The target is the tRNA threonylcarbamoyladenosine biosynthesis protein TsaE from Chloroflexota.

Target sequence: MSFTVISTNEVDTINIGEIIGSFAVPGDIILLSGDLGSGKTKMTQGIIKGVGSDDFARSPTFVLITEYEAKFPIYHMDLYRLEGVESLERMQVDEYLYGDGICIVEWADKADKSFPKKSLTIDFSFISEDQRRIKMEWESSRLNVLSKEITKSVNSVD

Starting minibinder: QKIKKGKPRRLIILLPSFAKLNIFYNKEDAEEIKKYLEERLGIEIIVILLSPEEVKRFKVKPPESERKKGRSKAELIKEIMDSVIEDVEKNQ

Predicted structure:
């Protein structure tokens, strides 16, 4: 299944992420792809907030994985500096993918085909300076409910 | 007690050795970073050492700070620790 939404600013991207996070359950894997500055970390910030953490999402230069405490663990991974599936095996990423929480993976396309098919894939594209096209693909009927809530949020913004 | 509200519970840090830059980290370097950051931040720290061979095989990108010439290993370690501390402690 596929769903596409237009984000008009960073706040829209955070709000979309918050809806995704509010629907998340342990075992969910969320894969973020898109160019630098496209909104991946803002989406992560929203998701973390939606799960119930008041921490701030960051992708610091030297940190590969950040674990946040919320109603269940959140494992935020940034693969920007790595290439290839072999790097994921060295970092024991399976422990987090199949663990007791959710995984949010930025730059997931760097390790293509290493992630389960059940993963929610979110791809970011630039439309203009402030606008982003956010395409979501998920082999889950949960995308139907999620897409309705996102559409209501975007259409009701003042 | 070591986990603070509003801060990460755990960070996993890469410590890659870059042979082309003459940067070679060892277990003692990783332990220094782990102990200092855990004491300063109250966050569990895991440091993953990557050998020069792993760095080459995984095509690991050096950060801009490590590409600067004339830096000693001690200065690079301090910069890593300072960068992580700044990111964790600095709010928007």

All structures and effects described here come from a structure prediction model rather than measurement, and may not reflect real binding.

## I3T and I12T

Binder I3, in a loop, grazes target E69. I12, in the binder's first strand, makes backbone hydrogen bonds with target L64 and I65 and rests against I65 and Y96. Is there any predicted binding penalty from I3T and I12T?

None; they bring a gain, and this variant replaces the starting design as the incumbent, the best so far. T3 brushes target D54, while T12 gives up Y96 but keeps its other contacts. Threonine's branched side chain suits a strand, which may preserve the pairing, though the contacts do not explain the gain.

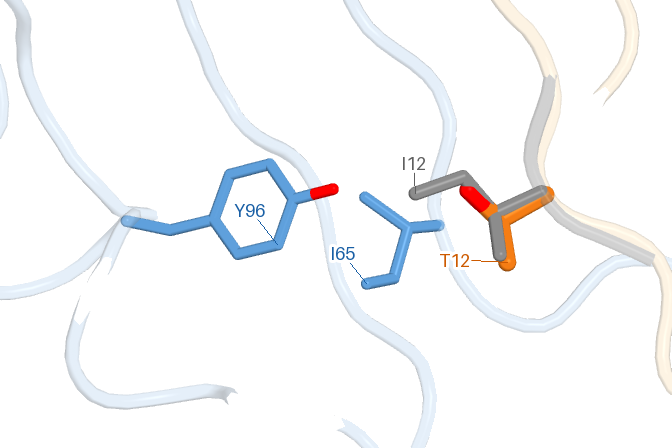
I12T beside target I65 and Y96, with the old side chain gray, the new one orange and target residues blue. The close-ups each come from a single predicted structure, whose polar contacts are dashed; a bond that most other predictions lack is treated as absent in the text.

## F58I and K59G

F58, in the binder's second helix, lies against target E86, S87 and R90 and bonds backbone to backbone with E83, which binder K59 also touches. With F58I and K59G, is the variant predicted to bind more tightly or more loosely than the incumbent?

Neither; it is modelled to bind about as well, so the incumbent stays. I58 settles against target V85, R90 and M91, and G59 takes over the backbone bond to E83. Keeping a hydrophobic group here may offset the loss of binder R57's salt bridge to target E86.

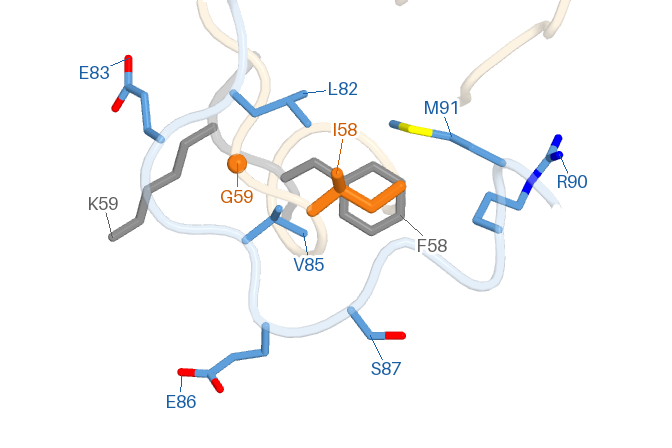
F58I and K59G near target E83, V85, R90 and M91.

## R10Q and F58K

Binder R10, in the first strand, holds target E67 through backbone pairing and a salt bridge, while F58 covers target S87 and R90. Would you expect R10Q and F58K to help the binder engage?

No, they should hinder it severely, and the model finds no reliable placement for the binder. Glutamine cannot form the salt bridge, and lysine would bring positive charge near target R90, so either change could be responsible.

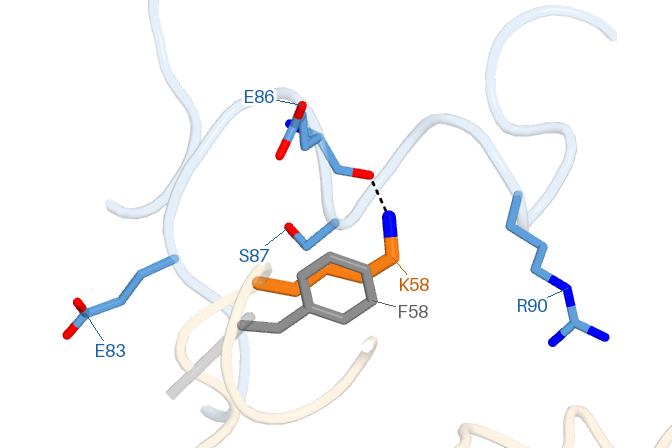
F58K with target E83, E86, S87 and R90.

## Q1K and V60T

Binder Q1 has no lasting contact with the target, and V60, in the loop after the second helix, skims target R81 and L82. True or false: with Q1K and V60T, the binder is no longer predicted to match the incumbent?

True, it is expected to bind far less well. K1 stays free, and T60 meets target T61. Binder L50 leaves target R90 and M91, and F58 loses its backbone bond to E83. A polar group at position 60 may unsettle this region, although the two changes are not tested apart.

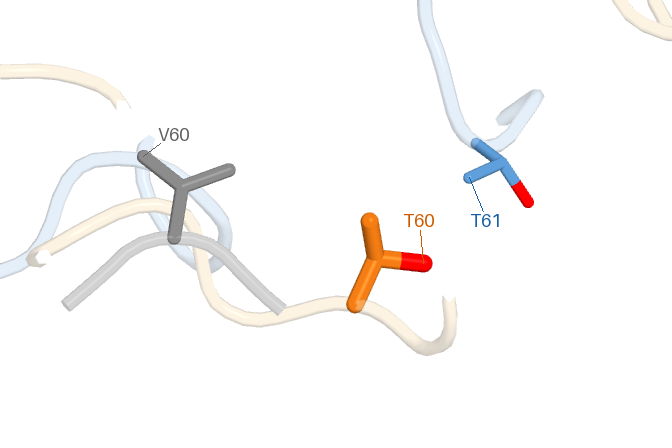
V60T beside target T61, with the old binder laid onto the new pose.

## E54I and Q92F

E54, in the binder's second helix, forms a salt bridge with target R90, and the binder's terminal Q92 leans on target F56. Does the model predict any penalty from E54I and Q92F?

Yes, a large one. I54 only grazes R90, and F92 only grazes target D55 and F56. Binder L49 and L50 also let go of R90. Isoleucine cannot pair with a charge, so E54 may be what holds that arginine in place for its neighbours.

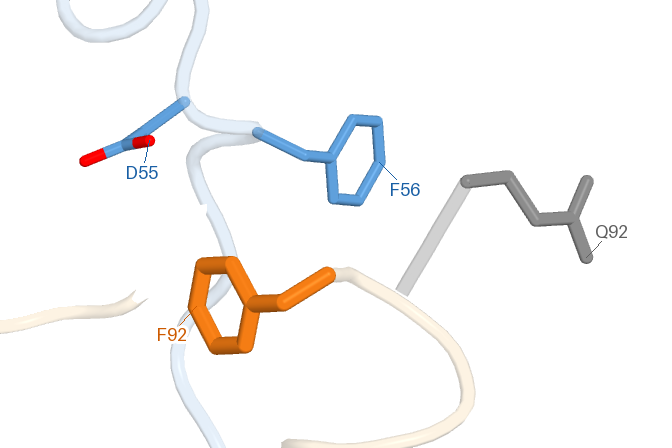
Q92F near target D55 and F56, with the old binder laid onto the new pose.

## Q1K and K59P

Binder Q1 is free of the target, while K59, just past the second helix, rests on target E83. Should Q1K and K59P make the predicted binding tighter or looser?

Much looser. K1 remains free, P59 just brushes target R81, and binder L50 and R57 lose their hold on the target helix carrying E86 and R90. Since glycine is tolerated at 59 alongside F58I, proline's rigid backbone and missing amide hydrogen are likelier causes than the loss of lysine. Q1K is not ruled out.

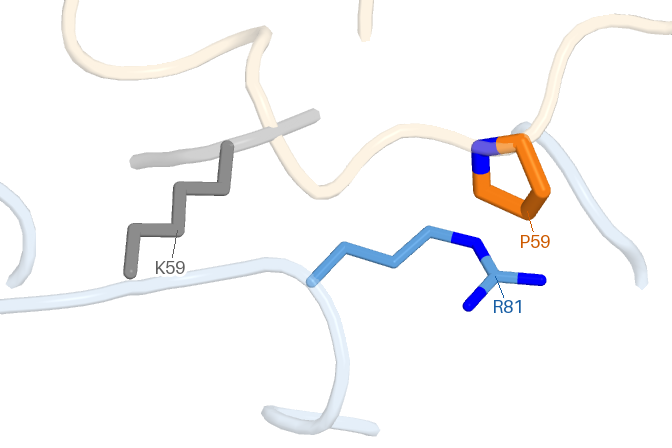
K59P next to target R81.

## K2V and K61Y

Binder K2 has no settled partner. K61, in the loop after the second helix, hydrogen-bonds through its backbone to target R81 and sits near the like charge of target K110. Would you expect K2V and K61Y to improve engagement?

No, it should suffer badly. V2 is also unengaged. Y61 removes the charge repulsion and keeps a bond to R81, but loses the backbone-to-backbone link. The bulky ring may keep the loop from sitting closely enough.

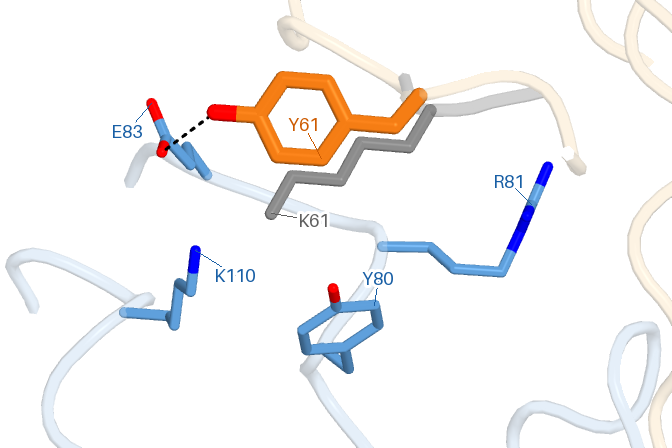
K61Y among target Y80, R81, E83 and K110.

## P62Q and P63T

Further along that binder loop, P62 grazes target R81, and P63 lies against target T61, F62 and R81. True or false: with P62Q and P63T, the predicted binding falls below the incumbent's?

False; it improves, and this variant becomes the incumbent, carrying I3T and I12T with it. Q62 still skims R81, and T63 keeps only T61. The direct contacts do not account for the gain, but replacing the rigid prolines may let the loop settle more comfortably.

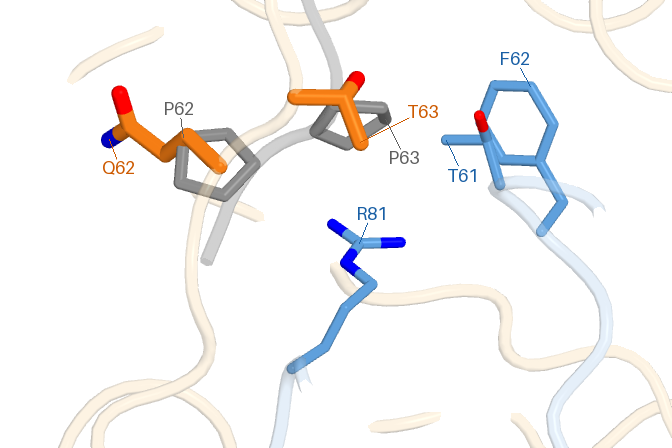
P62Q and P63T beside target T61, F62 and R81.

## K2R and R10K

In the incumbent, binder K2 brushes target G52 and D54, and R10 retains its salt bridge to target E67. Is any binding penalty expected from K2R and R10K?

None, and no bonus either, so neither change is kept. K10 reproduces arginine's contacts, suggesting that either positive side chain can serve. R2 adds a salt bridge to D54, perhaps too exposed to matter.

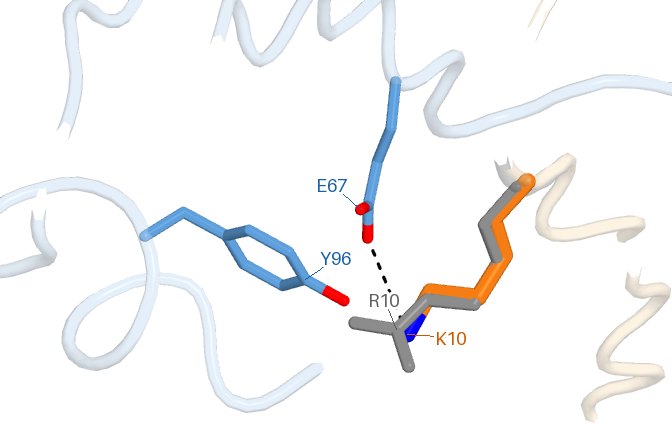
R10K with target E67 and Y96.

## P8K and L14Y

Binder P8, just before the first strand, touches target T66. L14, within the strand, pairs with the backbone of target F62 and presses against M91. With P8K and L14Y, is the modelled binding tighter or looser?

Neither, and the incumbent stands. K8 gains a salt bridge to target D55 and contacts with F56 and Y68. Y14 keeps the backbone pairing and trades M91 for F62, L64 and R81. The site seems to have room for a ring, but the added contacts bring no predicted advantage.

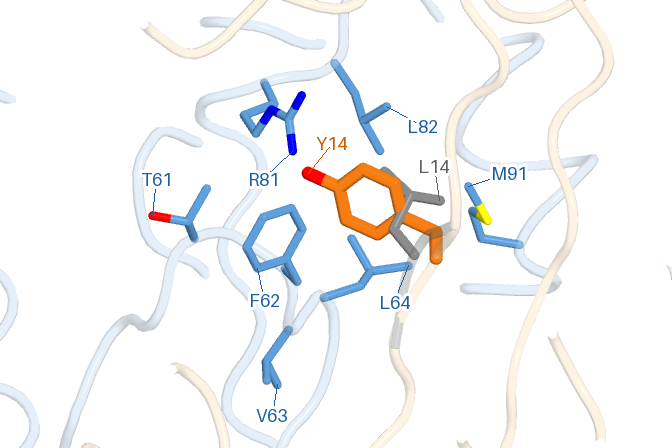
L14Y among target F62, L64, R81 and M91.

## R10K and R57E

Binder R10 forms a salt bridge with target E67, and R57, in the second helix, forms one with target E86. Would you expect R10K and R57E to help the binder engage?

No, they should hinder it. K10 keeps its backbone pairing but this time lacks the salt bridge, and E57 leaves E86 and merely skims target G84. Because R10K is tolerated alongside K2R, suspicion falls mainly on placing an acid near the acidic E86.

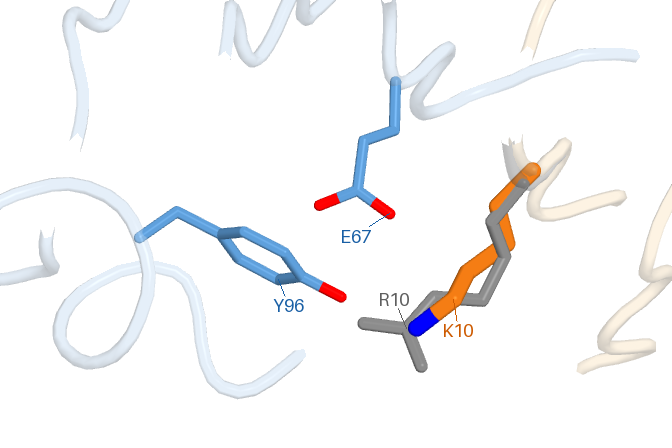
R10K shown against target E67 and Y96.

## L14E and F58E

Binder L14 touches target M91, and F58 lies along the same target helix at E86, S87 and R90. True or false: with L14E and F58E, the predicted binding no longer matches the incumbent's?

True, and by a wide margin. The binder shifts, and its L50 loses target R90 and M91. E14 keeps its backbone pairing and hydrogen-bonds to target S87, but E58 ends up near the like charge of E83. That repulsion and the loss of hydrophobic cover probably outweigh the new bond.

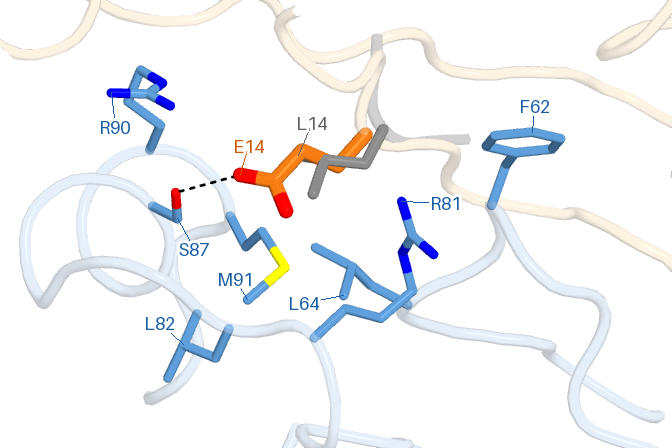
L14E near target F62, L64, S87 and M91.

## R10N and K90S

Binder R10 pairs with target E67 by both backbone and charge, while K90, near the binder's end, lightly touches target R58. Is there a predicted cost to R10N and K90S?

Yes, a heavy one. S90 still grazes R58, and N10 keeps the backbone pairing but exchanges the salt bridge for a neutral hydrogen bond. Farther away, binder L50 loses target R90, and F58 its backbone bond to E83. As with R10Q, the missing charge is a plausible cause, though neither change is tested alone.

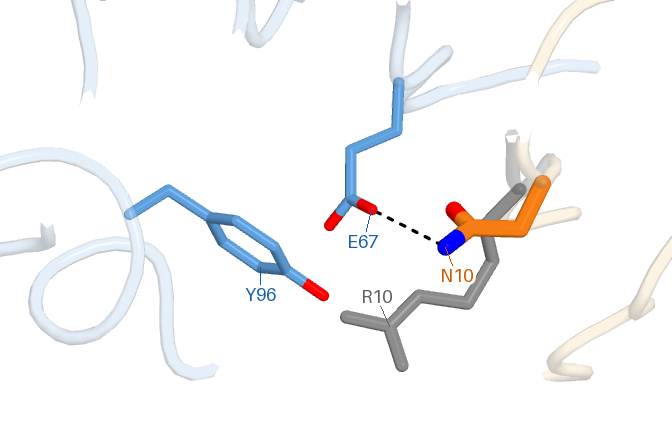
R10N with target E67 and Y96.

## P16E and I48Y

P16, in the binder's first strand, skims target R81, and I48, in the second strand, sits against target M91. Do P16E and I48Y tighten or loosen the predicted binding?

They loosen it. E16 forms a salt bridge with R81, and Y48 adds a hydrogen bond to M91's backbone. However, binder F58 and K59 lose contacts with target E83, and K61 loses a bond to R81. The new interactions may come at the expense of the loop's fit.

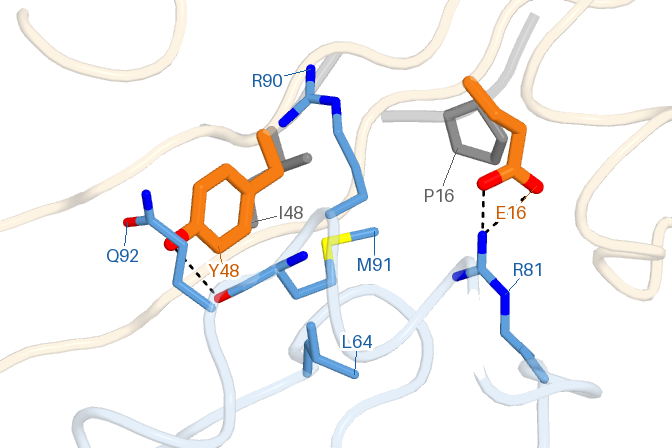
P16E and I48Y near target R81, R90 and M91.

## K90E and N91T

At the binder's tail, K90 grazes target R58, and N91 grazes target F56 and R58. Would you expect K90E and N91T to help engagement?

No, it seems unaffected in the model, and the incumbent remains. E90 makes a backbone hydrogen bond to R58, while T91 drifts out of contact. These side chains probably contribute little.

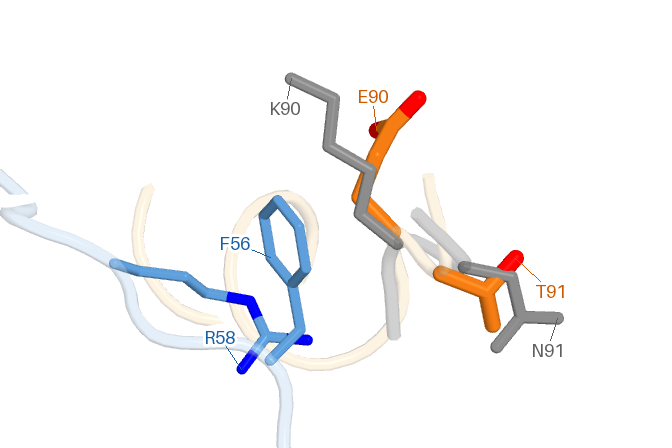
K90E and N91T beside target F56 and R58.

## K61Q and Q92S

Binder K61 touches target Y80 and bonds through its backbone to R81, close to K110. Binder Q92 rests on target F56. True or false: with K61Q and Q92S, the binder is predicted to fall behind the incumbent?

False; it is expected to bind about as well, and the changes are not kept. S92 loses F56, while Q61 preserves the backbone bonds to R81. Set beside K61Y, this suggests that those bonds matter more than the charge at 61.

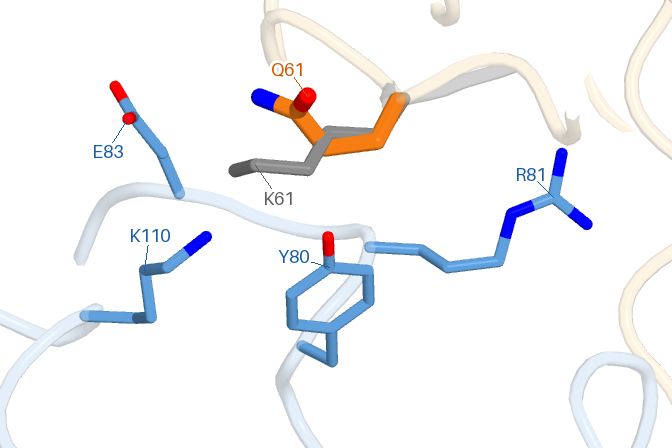
K61Q among target Y80, R81, E83 and K110.

## T3L and K59G

Binder T3 brushes target D54, and K59 lies against target E83. Does the model see any penalty from T3L and K59G?

None, and no gain either. L3 still brushes D54, and G59 only skims target R81 and E83. Neither original side chain appears essential, so the incumbent stays.

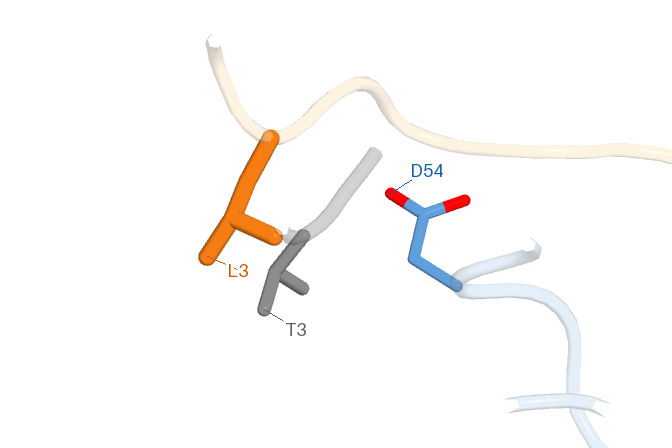
T3L next to target D54.

## What the target wants

The best design carries I3T, I12T, P62Q and P63T. It is predicted to bind far better than the starting design, with a confidently modelled interface.

Final sequence: QKTKKGKPRRLTILLPSFAKLNIFYNKEDAEEIKKYLEERLGIEIIVILLSPEEVKRFKVKQTESERKKGRSKAELIKEIMDSVIEDVEKNQ

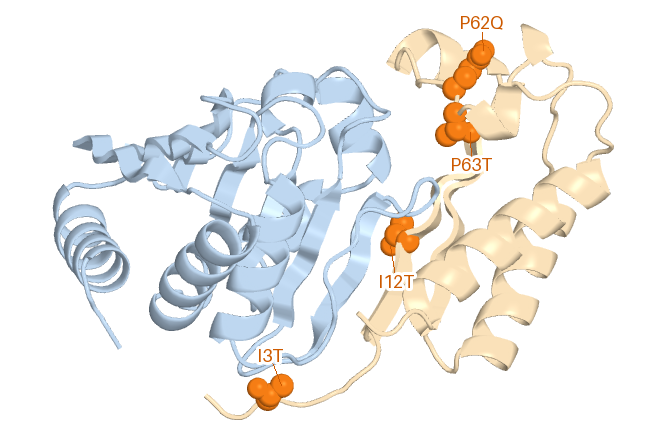
The final complex, with the target pale blue, the binder pale orange and side chains that differ from the start as orange spheres.

The predictions favor a binder strand, residues 9 to 14, paired with the target's backbone from F62 to E67. They favor arginine, or possibly lysine, at binder position 10, facing target E67. Threonine is sufficient at 12, and leucine or tyrosine fits at 14.

Against the target helix carrying E86, R90 and M91, they favor hydrophobic binder residues at 48, 50 and 58, flanked by glutamate at 54 and arginine at 57. Contact between binder L50 and target R90 disappears in many of the weakest variants. In the following binder loop, the models favor valine at 60, a slender lysine or glutamine at 61 with its backbone bonded to target R81, and glutamine and threonine in place of the prolines at 62 and 63.

Because the changes come in pairs, individual blame is inferred. Even so, the predictions argue against neutral amides at binder position 10, charges at 58, acids at 14 or 57, a hydrophobic residue at 54, proline at 59 and a bulky ring at 61. Extra contacts offer little predicted benefit at the binder's ends, and they can accompany a net loss when the backbone bonds to target R81 and E83 are disturbed.